Mutating a minibinder against Halarchaeum adenylylsulfate kinase

The target was adenylylsulfate kinase from Halarchaeum, an enzyme of sulfate metabolism. The site lay toward the C-terminal end of the chain shown, where a strand runs through a loop into a helix, presenting a mixture of hydrophobic, polar and charged groups. The binder was a helical protein of 63 residues.

Target sequence: MRLLLCGPPGAGKSTLATRLQWRLARRSVGCAVYRSDDYARRTYERLHERARAPRDCIVDATFHRRAWRERFRELADTRLVHVTADRDTCLRRDRARDGIGRAGVEAVYSALEEAPPDADFTLDTEILPVETALDLLDARVREWYDLRPGRAVSPLARRGD

Starting binder: MSRRERLLKALREALEEAFASSSADEILEAMFEYIRDNPDSPEIFPAVEVFQAAVREKRRRER

Computed backbone of the complex, before any changes:
């Protein structure tokens, strides 16, 4: 499984990625974490190359550009989780970390204030304490793992008329 | 609109009616109670998104 974290700097993606990786490791599930902060140039191209490997991974970036979300979606078994908070919270957290600065945070936030239409799940860390957000993310990922083998279409999706 | 879609719409409208008369804090408490009481239900994920959206809307109005 390839889990893409999508959201502005300061929303809590890095914390969720690290803590989810640790929870998966306790269940004997090896999951790499690839971080945009580890690269100075061609960041998404390099992340995409790492994500091509046939291993489970979490990609910790912003994914604010649709073209990159579409490119990563071409990889098998990709899930997109939108992680957000309030604009001012993201600005404060980024500043406290000496992050990308106001202009950068505001540009990403304007693109991701609303969940992308292709997001598979949204977590708002302004509303959810980080431990609750992590519990929900962990539960969502476990559900996705349970549904992987042999599943084409959920039978429950066809119970309308 | 399918029969299933009509039923889901009616349920959402009933929840919106309850949310309209509730504060952000009351909706938030209901969300945490729902999470606690339904830890293994796959319906928890879309429900949490609905609750989060409702809390956001209430807080926006209260500002």
């Amino acid at each position: 499984m390839r889990l893409l974290l999508c959201g502005p700097p300061g929303a809590g993606k890095s914390t969720l990625a690290t803590r989810l990786q640790w929870r998966l490791a306790r269940r004997s599930v090896g999951c790499a974490v690839y971080r945009s902060d580890d690269y100075a140039r061609r960041t998404y191209e390099r992340l995409h190359e790492r994500a091509r490997a046939p291993r489970d991974c979490i990609v910790d970036a912003t994914f604010h550009r649709r073209a990159w979300r579409e490119r990563f979606r071409e990889l098998a078994d990709t899930r997109l989780v939108h992680v957000t908070a309030d604009r001012d919270t993201c600005l404060r957290r980024d500043r406290a970390r000496d992050g990308i600065g106001r202009a950068g945070v505001e540009a990403v936030y304007s693109a991701l204030e609303e969940a992308p239409p292709d997001a598979d799940f949204t977590l708002d860390t302004e509303i959810l304490p980080v431990e609750t957000a992590l519990d929900l993310l962990d539960a969502r990922v476990r559900e996705w793992y349970d549904l992987r083998p042999g599943r084409a279409v959920s039978p429950l999706a066809r119970r309308g008329d | 609109m399918s029969r299933r879609e009509r039923l889901l719409k009616a349920l959402r409208e009933a929840l919106e009616e309850a949310f309209a008369s509730s504060s952000a804090d009351e909706i938030l408490e209901a969300m945490f109670e729902y999470i606690r009481d339904n830890p293994d239900s796959p319906e928890i994920f879309p429900a949490v998104e609905v609750f989060q959206a409702a809390v956001r809307e209430k807080r926006r109005r209260e500002r």

All structures here were modeled, and every effect on binding is a prediction drawn from them, with nothing measured. Each step was built on and compared with the parent sequence, meaning the best design up to that point.

Step 1. F45E was predicted to render the binder far less potent. The binder's Phe45, in helix 3, had rested against the target's Phe121, Ala139, Arg140 and Glu143, whereas the variant could not be placed reliably. Presumably a carboxylate was a poor substitute for the ring on this partly hydrophobic surface, especially beside acidic Glu143.

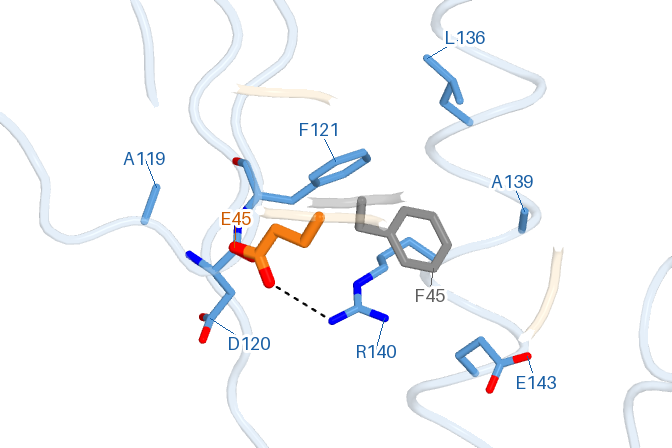
F45E near target Phe121, Ala139, Arg140 and Glu143, with the old side chain gray, the new one orange and target residues blue, as in all close-ups. These views use one predicted model apiece and draw its polar contacts as dashes; some don't hold up in repeat predictions, and the text doesn't count them.

Step 2. Against the target, S2L made for an essentially unchanged binder in the prediction. Neither serine nor leucine at this N-terminal position held a steady contact. The salt bridge from the binder's Arg63 to target Asp86 disappeared at no evident cost. The starting design remained the parent.

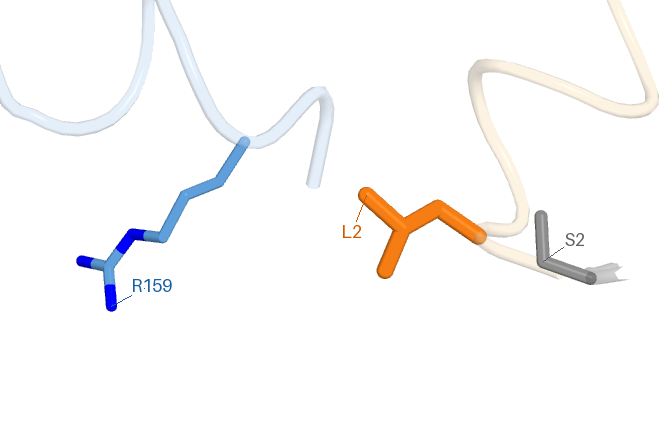
S2L and target Arg159, with the old binder laid onto the new pose.

Step 3. Grafting F45R onto the parent sequence loosened its predicted grip. The arginine still lay against target Phe121 and Arg140, and added a salt bridge to Glu143 and a hydrogen bond to the Leu136 backbone. However, it lost Ala139 and brought positive charge close to Arg140. The new polar bonds apparently could not make up for the ring, and Phe45 stayed.

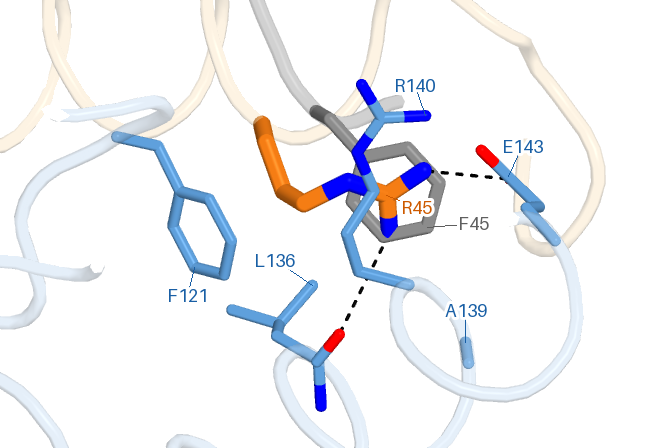
F45R among target Phe121, Leu136, Ala139, Arg140 and Glu143.

Step 4. The F45Q, Q52Y variant was predicted to be a much weaker binder than the parent sequence. Besides removing the ring at 45, it replaced the binder's Gln52, also in helix 3, which had hydrogen bonded to the backbone of target Thr122 and Asp124 and leaned on Ile127 and Leu128. No dependable binding mode emerged, and the damage could not be divided between the mutations.

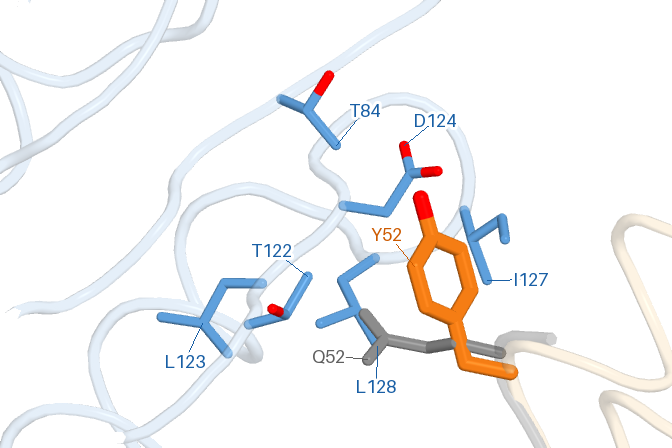
Q52Y near target Thr122, Asp124, Ile127 and Leu128, with the variant laid onto the earlier design's pose.

Step 5. According to the prediction, the S23T, R63Q variant bound about as well as the parent sequence. Binder loop position 23 had no steady partner before or after. Glutamine at the C-terminus gave up the salt bridge to target Asp86, again suggesting that this peripheral pair mattered little. Neither mutation was kept.

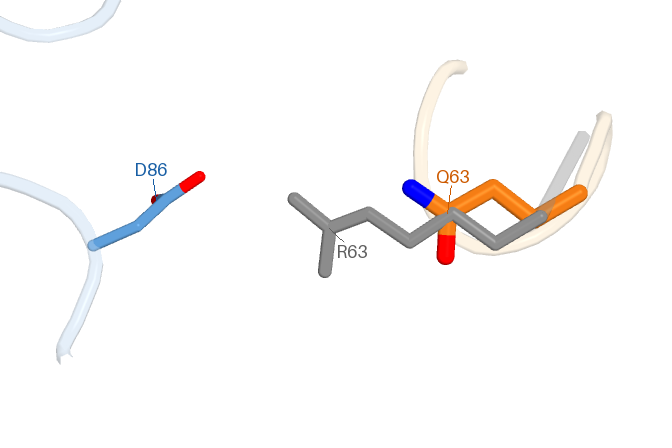
R63Q beside target Asp86.

Step 6. R3Q with V48I left the binder's predicted potency about where it was. Position 3, in helix 1, stayed out of steady contact, while isoleucine at 48, in helix 3, met target Leu136 just as valine had. Either branched hydrophobic side chain seemed to serve, and the parent was retained.

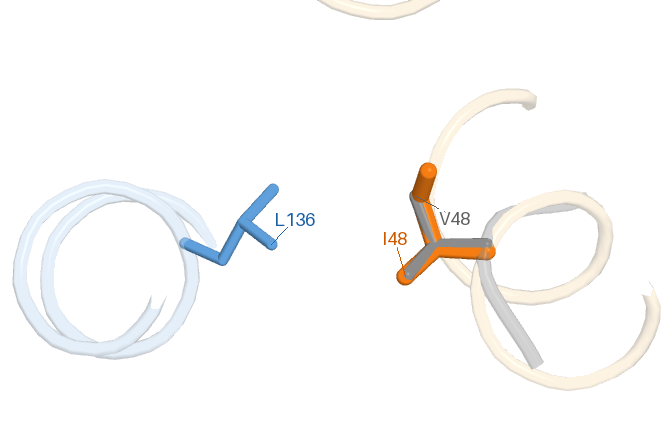
V48I beside target Leu136.

Step 7. Against the target, L28R made for a better binder in the prediction. The binder's Leu28, in helix 2, had only grazed target Ile127. Arginine lay against that residue and hydrogen bonded to its backbone, while binder Ile44 gained contact with target Leu136. Arginine probably suited this loop because its long aliphatic stem can cover a hydrophobic side chain while its tip donates to a carbonyl. This variant became the parent sequence.

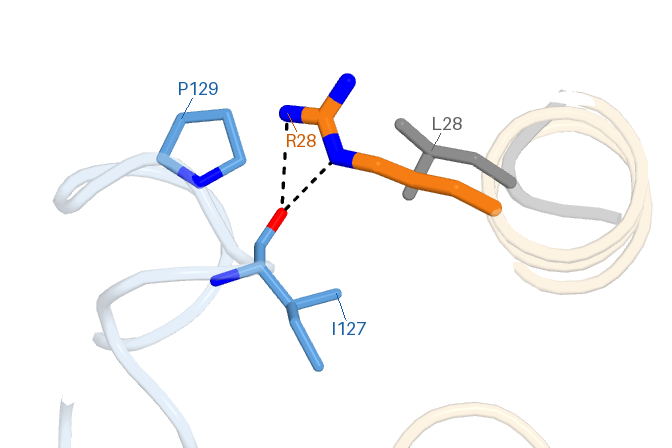
L28R near target Ile127 and Pro129.

Step 8. Grafting D40G onto the new parent left its predicted grip essentially unchanged. This binder loop position, between helices 2 and 3, had no lasting target contact with either residue. Binder Ile44 slipped away from target Leu136 without a clear penalty. The glycine was not carried forward.

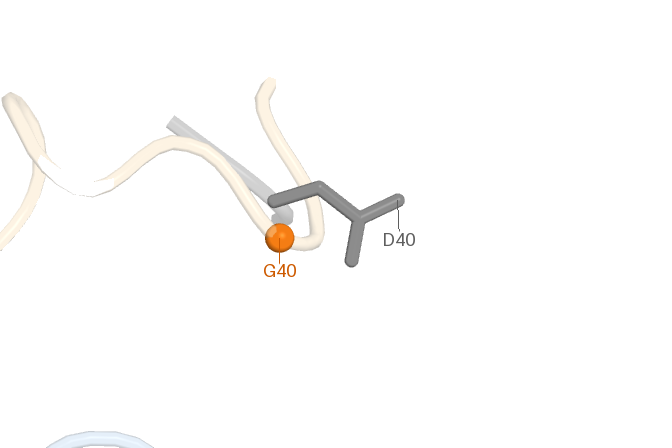
D40G, with no target residue close enough to be drawn.

Step 9. The R63M variant was much the same as the parent sequence in predicted binding. In this parent, the binder's Arg63 merely brushed target Asp86, and methionine found no steady partner. The terminal charge again looked dispensable, and the parent stood.

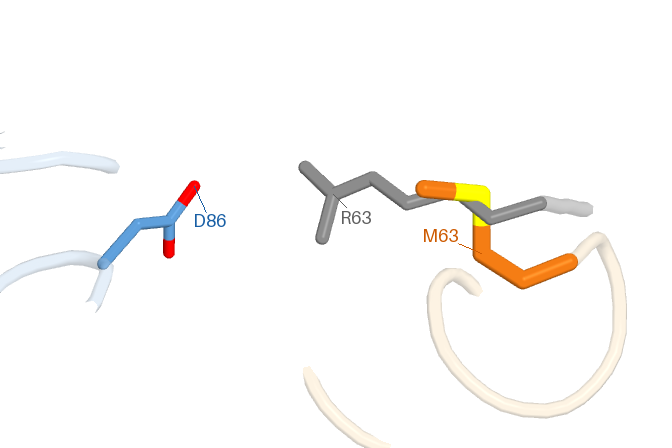
R63M beside target Asp86.

Step 10. According to the prediction, the F45L variant bound far worse than the parent sequence. Leucine kept target Phe121, Ala139 and Arg140 and added Leu136, but lost Glu143. Elsewhere, binder Ile44 left target Leu136, and binder Arg4 approached the like charge of target Arg140. Hydrophobicity alone was evidently insufficient. Together with the earlier replacements, this suggested that the patch favored a broad, flat ring, so Phe45 stayed.

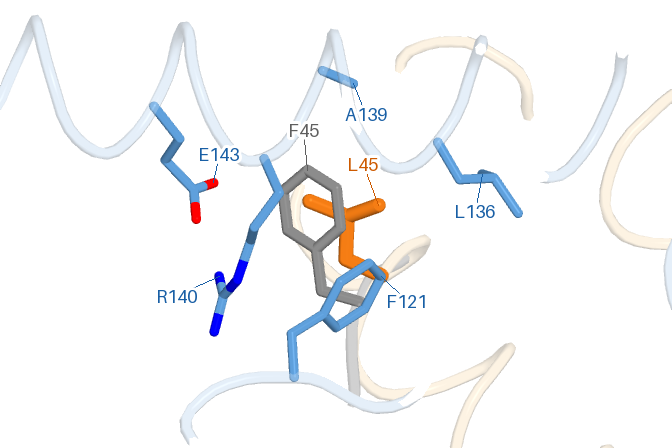
F45L among target Phe121, Leu136, Ala139, Arg140 and Glu143.

Step 11. R28H with R56Q was predicted to render the binder much less potent. Histidine kept the hydrogen bond to the target's Ile127 backbone but no longer nestled against that residue. In helix 3, the binder's Arg56 had formed salt bridges with target Glu114 and Asp124; glutamine instead hydrogen bonded to Asp86 and Asp124 and touched Ile127. Lost packing, lost charge pairing or both could have been responsible. Both arginines were retained.

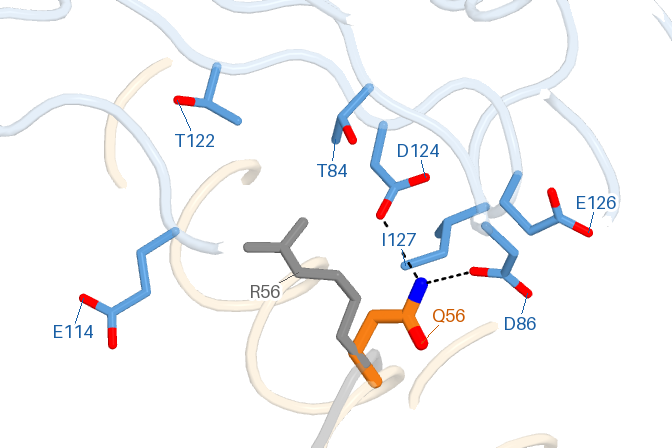
R56Q near target Asp86, Glu114, Asp124 and Ile127.

Step 12. Against the target, E49K made for a worse binder in the prediction. The binder's Glu49, in helix 3, had lain against target Phe121 and hydrogen bonded to the Thr122 backbone. Lysine held neither contact. A carboxylate can accept a hydrogen bond from a backbone NH and lysine's amine cannot, which plausibly explained the loss. The mutation was dropped.

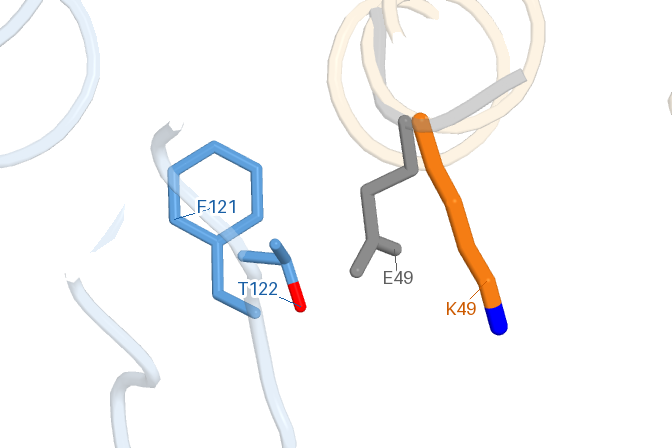
E49K beside target Phe121 and Thr122.

Step 13. Grafting Q52K and R59M onto the parent sequence greatly loosened its predicted grip. Lysine kept contact with target Ile127 but lost Leu128 and the backbone hydrogen bonds to Thr122 and Asp124. The binder's Glu49 also let go of the strand. Its Arg59, further along helix 3, had only skimmed target Glu126 and Ile127, and methionine made no steady contact. Disruption along the strand was the likelier cause, although neither mutation was tested alone. The pair was discarded.

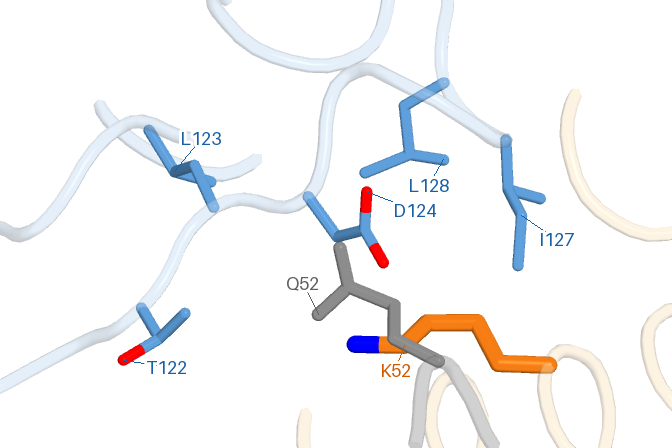
Q52K near target Thr122, Asp124, Ile127 and Leu128.

Step 14. The R28V, V55W variant was predicted to be a far weaker binder than the parent sequence. Valine at 28 lost the backbone hydrogen bond and scarcely reached target Ile127. At 55, in helix 3, tryptophan covered Glu126 as well as Ile127, valine's former partner, but the binder's Met31 and Gln52 both lost target Leu128. The bulky ring may have propped the binder off the loop, though removing Arg28 could also have contributed. The parent was kept.

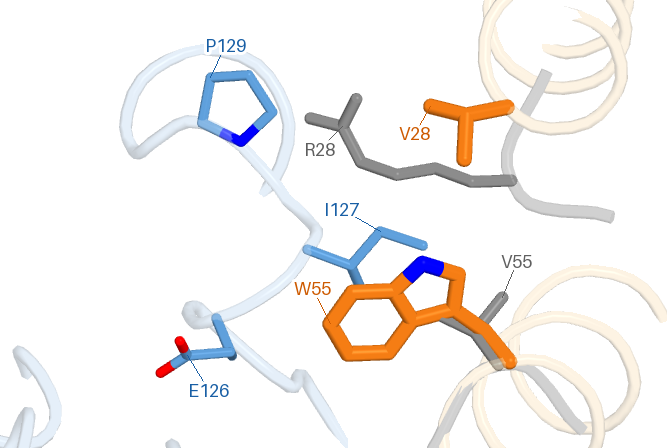
V55W and R28V around target Glu126, Ile127 and Pro129.

Step 15. According to the prediction, the Q52K, R56W variant bound much worse than the parent sequence. The binder shifted, leaving Lys52 without a steady partner, while tryptophan traded the salt bridges to target Glu114 and Asp124 for contact with Ile127. Binder Glu49 and Val55 lost their contacts too. Removing two polar attachments at once probably let helix 3 slide, and neither mutation was adopted.

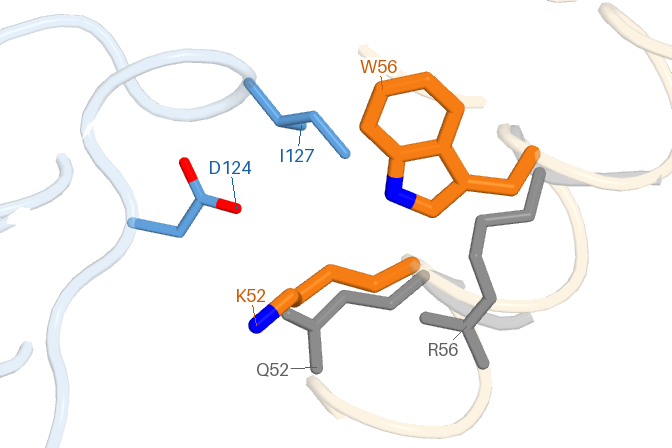
Q52K and R56W near target Asp124 and Ile127, with the old binder laid onto the new pose.

Step 16. Q52N was predicted to render the binder far less potent, and the variant could not be positioned with confidence. Asparagine offers the same amide as glutamine on a side chain one methylene shorter. The hydrogen bonds to the backbone of target Thr122 and Asp124 therefore seemed to depend on exact reach. Gln52 stayed.

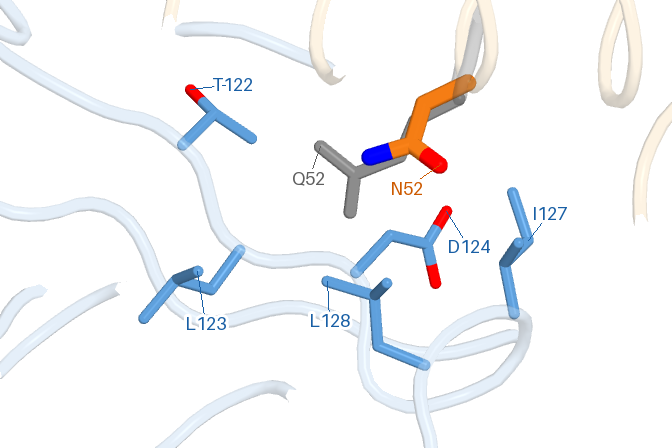
Q52N near target Thr122, Asp124, Ile127 and Leu128.

Step 17. Against the target, Q52S made for a worse binder in the prediction. Serine made only glancing contact with target Ile127 and reproduced neither backbone hydrogen bond, again consistent with a need for a long amide. The contacts did not explain why it cost less than asparagine. The parent was unchanged.

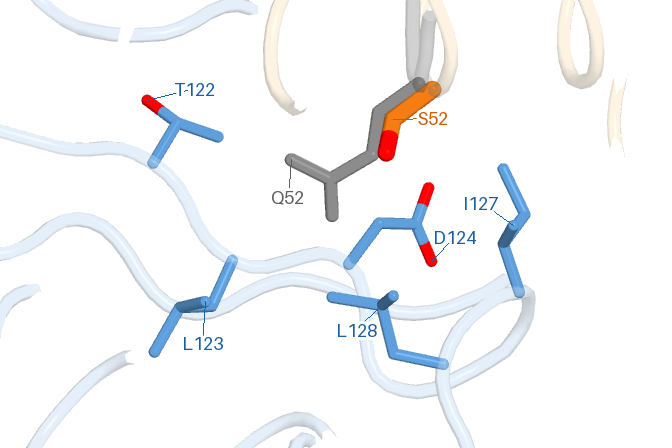
Q52S near target Thr122, Asp124, Ile127 and Leu128.

Step 18. Grafting I44F and R63Q onto the parent sequence improved its predicted grip. Phenylalanine, in helix 3, lay against target Leu136 as isoleucine had, and the binder's Ile35 joined it there, although Gln52 lost target Ile127. Gln63 gave up a faint contact with target Asp86. Since earlier changes at 63 had made little difference, fuller burial of Leu136 was a plausible explanation, but I44F was never tested alone. Both mutations were kept.

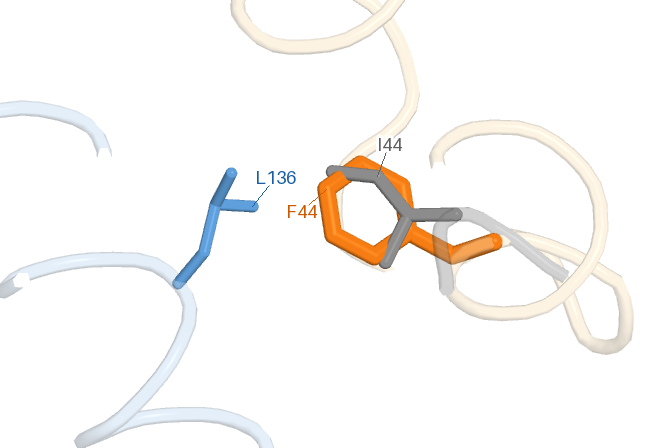
I44F beside target Leu136.

The best design overall carried L28R, I44F and R63Q. It was predicted to bind far better than the starting design, with a confidently modeled interface.

Final binder: MSRRERLLKALREALEEAFASSSADEIREAMFEYIRDNPDSPEFFPAVEVFQAAVREKRRREQ

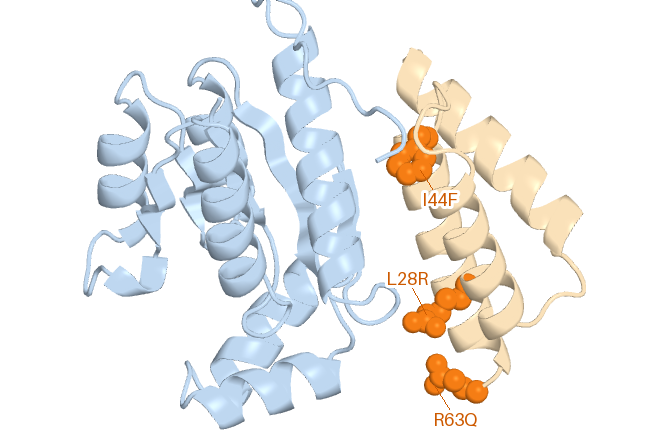
The whole final complex, with the target pale blue, the binder pale orange and side chains that differ from the start as orange spheres.

For this target, the predictions favored a hydrophobic face joined to precisely placed backbone hydrogen bonds. The clearest preferences were binder Phe45 against target Phe121, Ala139, Arg140 and Glu143; Gln52 reaching the backbone of Thr122 and Asp124; and Glu49 engaging Phe121 and the Thr122 backbone. Binder Arg28 improved on leucine, both touching target Ile127 and bonding to its backbone.

Around these, the favored design covered target Leu136 with binder Ile35, Phe44 and Val48, and set Met31, Phe32 and Val55 against target Leu128, Pro129 and Ile127, respectively. Binder Arg56 and Arg60 paired with target Asp124 and Glu114, though neither was tested on its own.

The predictions argued against charged or smaller aliphatic residues at binder position 45, shorter side chains at 52 and lysine at 49. Lysine or tyrosine at 52, tryptophan at 55 and loss of Arg28 or Arg56 also fared badly, but only in paired mutations. Changes at binder positions 2, 3, 23, 40 and 63 appeared to offer little either way.